# Mutating an antibody against a bacterial FeoA-like protein

The target is a bacterial ferrous iron transporter FeoA-like domain-containing protein, and the sequence shown may be one domain of it.

Target sequence: MMPLSSVPPGKYRIAEIAGGRNFLMRLSNMGVLKGDMITVIKPAPGPVIIAKGQTRIGIGPGMANRIYVVPQA

The binder is an antibody Fv, made of heavy-chain and light-chain variable domains.

Starting design: VH: QVQLVQSGAEVKKPGASVKVSCKAFGYTFTSHAIHWVRQAPGQGLEWVGWIIPYSGDANYAQKFQGRVTMTRDTSISTAYMELSRLRSDDTAVYYCARTGNRYFALDIWGQGTMVTVSS VL: DIQMTQSPSSVSASVGDRVTIACRASESVGKYLNWYQQRPGKAPQLLIYAASKLESGVPSRFSGSGSGTDFTLTINSLQPEDFATYYCQQVESKTYTFGGGTKLEIK

Numbering runs sequentially along each chain rather than following an antibody scheme. The site brings the target's N-terminal stretch, including M1, M2 and P3, together with its C-terminal residues Y68 to A73. It also takes in target Y12, E16 and the loop holding A44 and P45.

Everything said here about binding, structures and outcomes alike, comes from computational prediction rather than measurement.

## Round 1: heavy-chain W50F and light-chain K94Y

What follows when heavy-chain W50F shrinks a ring in CDR-H2 and light-chain K94Y removes a charge in CDR-L3?

Prediction: Together they are predicted to diminish binding greatly, so the starting design stays. Heavy-chain W50 rests against target M2 and P3, while light-chain K94 lies along target M1 and Y68 and forms a salt bridge with E16. The variant cannot be placed reliably on the target. Less ring surface or the loss of charge pairing could be responsible.

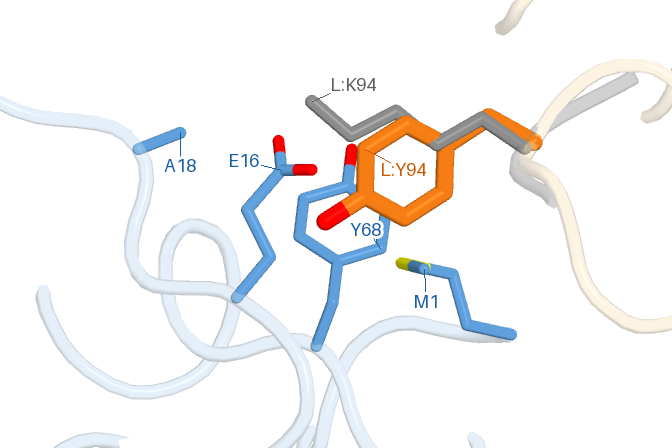
Light-chain K94Y is overlaid on the earlier pose, with the old side chain gray, the new one orange, and target M1, E16, A18 and Y68 blue. Here and below, any dashes link polar atoms that lie close in one sampled model; the text goes by what most predictions agree on, which may be fewer bonds.

## Round 2: heavy-chain T99L and light-chain V91I

How does the design fare with the larger aliphatic side chains of heavy-chain T99L and light-chain V91I?

Prediction: Predicted affinity is higher, and both mutations are carried forward. In CDR-H3, heavy-chain T99 has no consistent target contact, but leucine reaches target M2. Light-chain residue 91 keeps its backbone hydrogen bond with target M1, while heavy-chain N101 loses contact with target P8. Covering the nonpolar methionine plausibly helps, although neither mutation is tested alone.

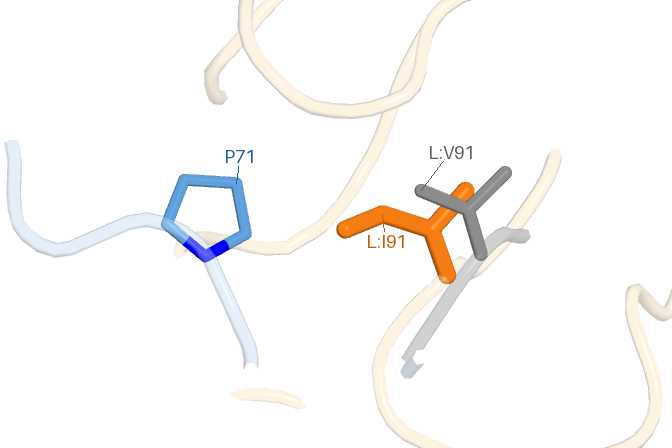
Light-chain V91I is shown beside target P71.

## Round 3: light-chain I91S and Y96F

Light-chain I91S adds a hydroxyl to CDR-L3 and Y96F removes one, so what is the net effect?

Prediction: The predicted effect is negative, and neither is kept. Light-chain F96 still touches target M2 but cannot make tyrosine's hydrogen bond to the backbone of target M1. Light-chain S91 preserves its own backbone bond to that residue. The missing hydrogen bond is a likely cost, though serine's smaller size may also matter.

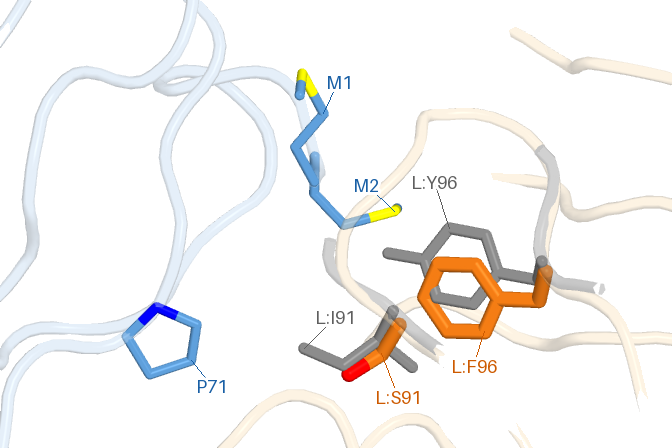
Light-chain Y96F and I91S appear with target M1, M2 and P71.

## Round 4: heavy-chain H35Y and F104I, light-chain E92Y

What do heavy-chain H35Y and F104I do in combination with light-chain E92Y?

Prediction: This variant is expected to be a much weaker binder and is set aside. Heavy-chain H35 and light-chain E92 only graze the target, whereas heavy-chain F104 nestles among target M1, M2, V7, Y12, V69, V70 and P71. Branched isoleucine may fill this hydrophobic pocket less well than a flat ring, but with three mutations and no dependable pose, the cause is uncertain.

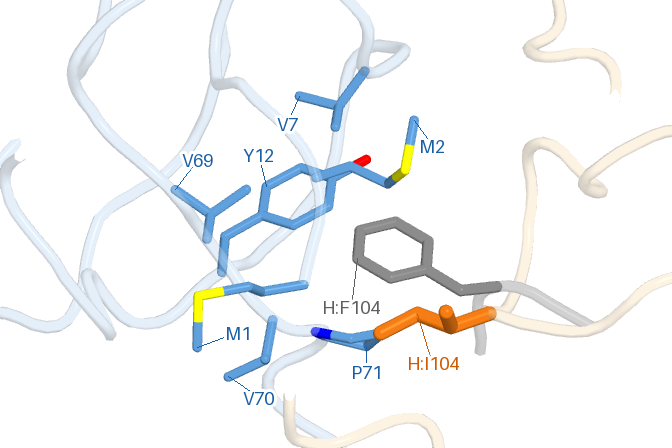
Heavy-chain F104I is overlaid on the earlier pose among target M1, M2, V7, Y12 and V69 to P71.

## Round 5: heavy-chain S55G, D57G and Y103W

What happens when heavy-chain S55G and D57G remove side chains from CDR-H2 while Y103W enlarges one in CDR-H3?

Prediction: The combination is predicted to boost binding and becomes the best design so far. Heavy-chain Y103 contacts target P71 and A73, and the tryptophan contacts P71 and Q72. Heavy-chain D57 only brushes target N65, while heavy-chain S55 and both new glycines make no lasting contact. A broader ring against proline may help, or the glycines may let their loop relax.

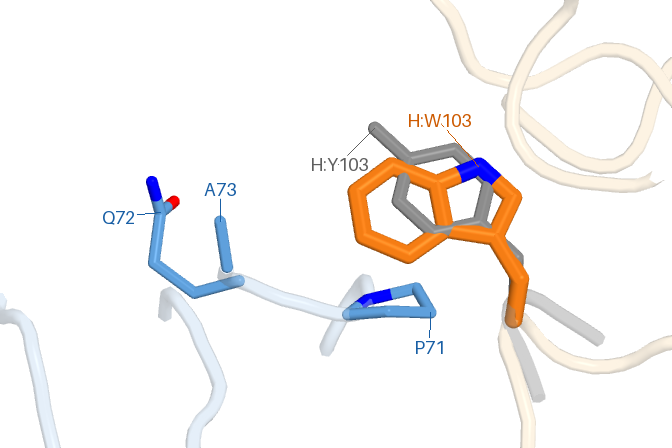
Heavy-chain Y103W is shown with target P71, Q72 and A73.

## Round 6: heavy-chain W50L, light-chain Y32W and E92I

How does the interface respond to heavy-chain W50L with light-chain Y32W and E92I?

Prediction: Predicted affinity is far lower, and all three are dropped. The antibody adopts a different pose, in which heavy-chain L50 only skims target M1 and tryptophan's contacts with M2 and P3 are gone. Light-chain residue 32 still meets target P71 but loses V70, and its hydrogen bond moves from the backbone of P71 to that of Q72. Light-chain residue 92 trades a backbone bond with target M1 for contact with Q72 and A73. This suggests a loosened hold on the target's N-terminus.

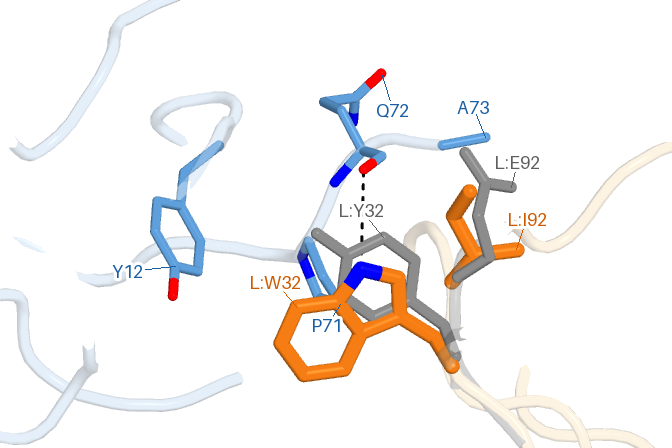
Light-chain Y32W and E92I appear with target Y12, P71, Q72 and A73, the old binder overlaid on the new pose.

## Round 7: heavy-chain L99V and F104Q

What comes of shortening one CDR-H3 side chain and making another polar, through heavy-chain L99V and F104Q?

Prediction: The predicted effect is strongly negative, leaving the best design so far unchanged. No trustworthy pose emerges. Valine may fall short of target M2, which leucine reaches, and glutamine would bring an amide into the largely nonpolar pocket that phenylalanine fills.

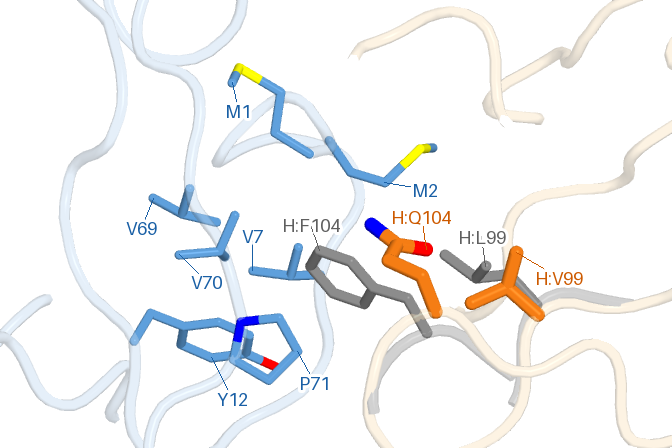
Heavy-chain F104Q and L99V are overlaid on the earlier pose near target M1, M2, V7, Y12 and V69 to P71.

## Round 8: heavy-chain Y54F and F104L

Heavy-chain Y54F and F104L both keep hydrophobic character, so how do they fare?

Prediction: A much weaker binder is expected, and the pair is discarded. Heavy-chain Y54 lies against target A44 and P45 and hydrogen-bonds to the backbone of G46, which phenylalanine's side chain cannot do. Leucine at heavy-chain 104 may lack the shape the pocket favors. Both ideas are inferences, since the variant's placement is unresolved.

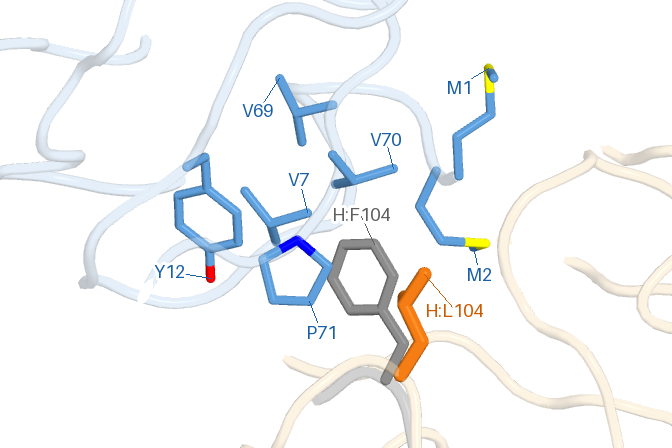
Heavy-chain F104L is overlaid on the earlier pose among target M1, M2, V7, Y12 and V69 to P71.

## Round 9: heavy-chain Y54F and L99W

What if heavy-chain Y54F is paired with heavy-chain L99W instead?

Prediction: This pair is predicted to diminish binding sharply and is not kept. Heavy-chain F54 retains target P45 but loses A44 and the bond to G46. Heavy-chain W99 still meets target M2, yet the pose shifts, separating heavy-chain I52, W103 and F104 from target P3, Q72 and V69, respectively. Tryptophan may be too bulky here, and the lost hydrogen bond may add to the cost.

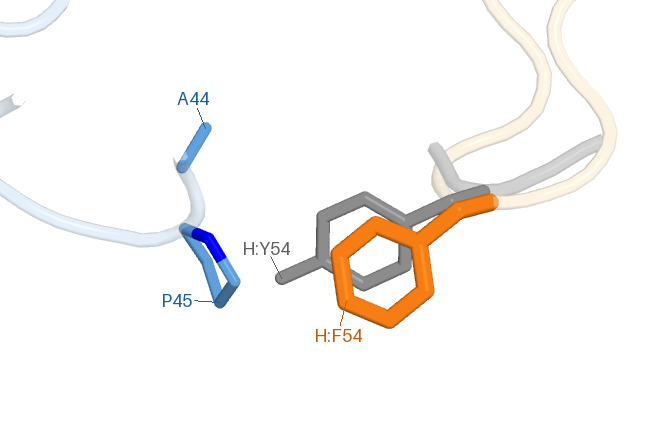
Heavy-chain Y54F appears with target A44 and P45, the old binder overlaid on the new pose.

## Round 10: heavy-chain S31R and I52F

What is the effect of adding bulk through heavy-chain S31R and I52F?

Prediction: Predicted affinity is about the same, so the best design so far stands. Heavy-chain S31 hardly reaches target S6, whereas arginine rests on target P43. Heavy-chain residue 52 keeps target S6 but gives up P3. Heavy-chain Y54 also loses its bond to target G46, and light-chain K94 its packing against target E16. Gains and losses may roughly cancel.

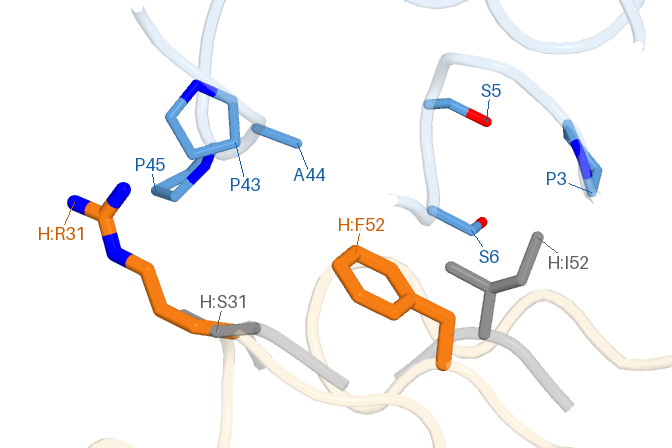
Heavy-chain I52F and S31R are shown with target P3, S5, S6 and P43 to P45.

## Round 11: heavy-chain Y54R, light-chain V29I and E92Y

Where does heavy-chain Y54R lead when joined by light-chain V29I and E92Y?

Prediction: The variant is expected to be a stronger binder, and all three mutations are carried forward. Heavy-chain R54 keeps contact with target A44 and P45, without the bond to G46. Light-chain residue 29 has no regular target contact before or after. Light-chain Y92 only grazes target M1 and V70, where glutamate has a backbone bond to M1. These contacts do not explain the gain.

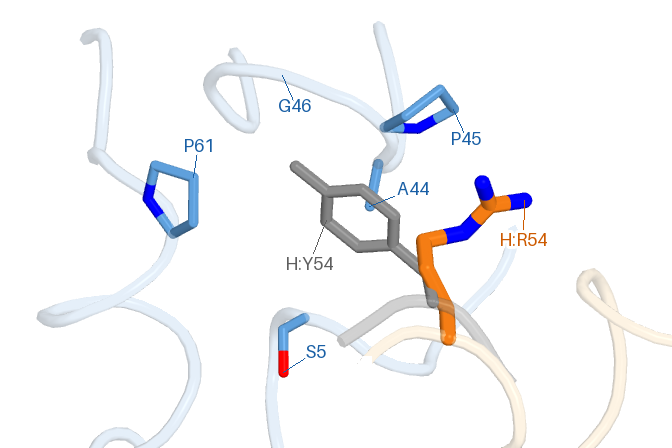
Heavy-chain Y54R is shown with target S5, A44, P45, G46 and P61.

## Round 12: heavy-chain W50Y, R54Y and F104M

How do heavy-chain W50Y and F104M perform alongside the reversion R54Y?

Prediction: Predicted affinity is much lower, and none is retained. The variant has no reliable pose. Tyrosine at heavy-chain 54 is compatible with earlier poses, so suspicion falls more on the smaller ring facing target M2 and P3, or on flexible methionine replacing phenylalanine in the pocket.

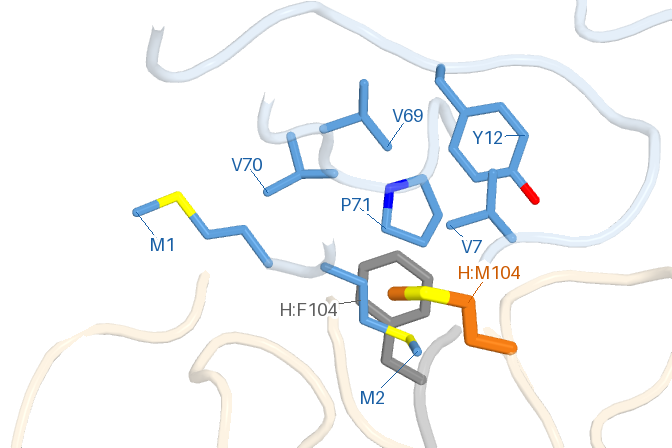
Heavy-chain F104M appears with target M1, M2, V7, Y12 and V69 to P71.

## Round 13: heavy-chain R54V and light-chain I91W

What results when heavy-chain R54V shortens one side chain and light-chain I91W enlarges another?

Prediction: The pair has a large negative predicted effect and is dropped. Heavy-chain V54 touches target P45 but no longer A44. Like isoleucine, light-chain W91 contacts target P71 and bonds to the backbone of M1. However, light-chain Y32 loses its packing against target P71, and heavy-chain N101 loses target P8, which it touches in the best design so far. Crowding by tryptophan and valine's short reach are both possible causes.

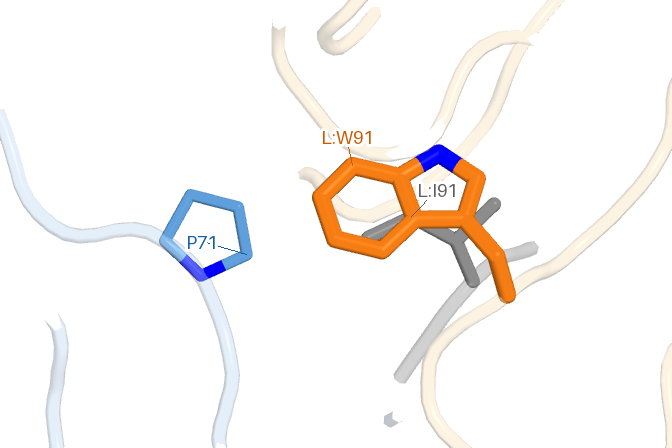
Light-chain I91W is shown beside target P71.

## Round 14: heavy-chain R54Y and L99D, light-chain I29V

What does heavy-chain L99D do together with two reversions, heavy-chain R54Y and light-chain I29V?

Prediction: These mutations are predicted to diminish binding severely and are not adopted. The variant cannot be positioned with confidence. Both reversions restore residues tolerated earlier, one beside target A44 and P45 and one without target contact. Aspartate is therefore the likeliest cause, since it would put a charge where leucine covers target M2.

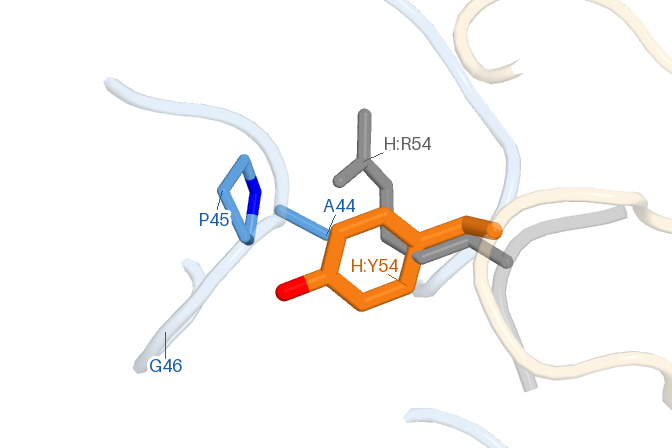
Heavy-chain R54Y is overlaid on the earlier pose beside target A44, P45 and G46.

## Round 15: heavy-chain R54M and W103Y, light-chain Y96I

How do heavy-chain R54M and W103Y combine with light-chain Y96I?

Prediction: The result is expected to be a far weaker binder and is set aside. Heavy-chain M54 keeps target P45 but loses A44, and heavy-chain Y103 merely brushes target P71, where tryptophan covers P71 and Q72. Light-chain I96 loses both the hydrogen bond to target M1 and contact with M2. Heavy-chain F104 also parts from target V69, and light-chain I91 from target P71. The losses are too widespread to assign to one mutation.

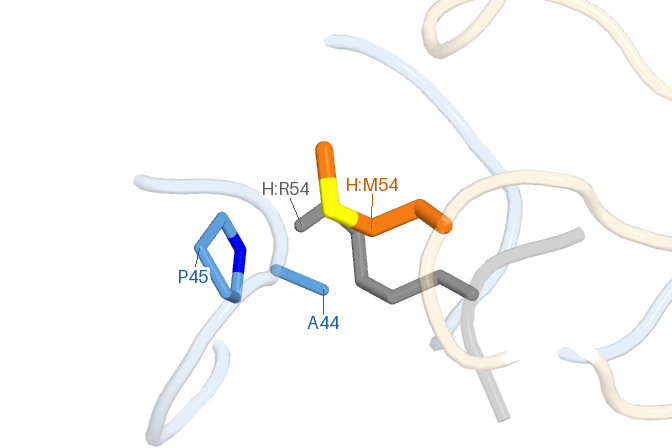
Heavy-chain R54M is shown with target A44 and P45.

## The final design

The best design overall comes from round 11. It carries heavy-chain Y54R, S55G, D57G, T99L and Y103W with light-chain V29I, V91I and E92Y. Its predicted affinity is far higher than that of the starting design, and its interface is modelled with confidence.

Final design: VH: QVQLVQSGAEVKKPGASVKVSCKAFGYTFTSHAIHWVRQAPGQGLEWVGWIIPRGGGANYAQKFQGRVTMTRDTSISTAYMELSRLRSDDTAVYYCARLGNRWFALDIWGQGTMVTVSS VL: DIQMTQSPSSVSASVGDRVTIACRASESIGKYLNWYQQRPGKAPQLLIYAASKLESGVPSRFSGSGSGTDFTLTINSLQPEDFATYYCQQIYSKTYTFGGGTKLEIK

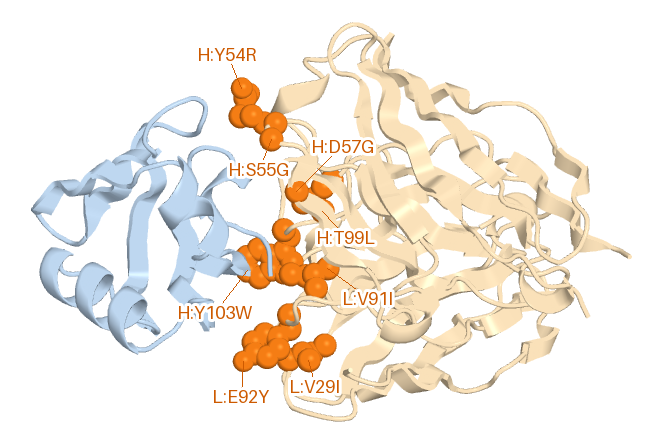
The final complex shows the target in pale blue and the binder in pale orange, with side chains that differ from the start as orange spheres.

## What this target wants from a binder

The predictions favor a close hydrophobic fit around the target's N-terminus. Heavy-chain F104 fills the pocket between the target's two ends, heavy-chain W50 covers target M2 and P3, and a medium aliphatic side chain, heavy-chain L99, also meets target M2. The light-chain Y96 hydroxyl and the backbones of light-chain I91 and S93 hydrogen-bond to target M1, while positively charged light-chain K94 pairs with target E16.

Around target P71, the favored arrangement has two aromatic residues, heavy-chain W103 and light-chain Y32, beside aliphatic light-chain I91. At heavy-chain 54, arginine and tyrosine both span target A44 and P45.

The predictions argue against replacing heavy-chain F104 or W50, even with other hydrophobic residues, and against losing the light-chain Y96 hydroxyl. They also disfavor charge at heavy-chain 99 and great bulk there or at light-chain 91. Because every mutation comes with others, each of these preferences remains an inference.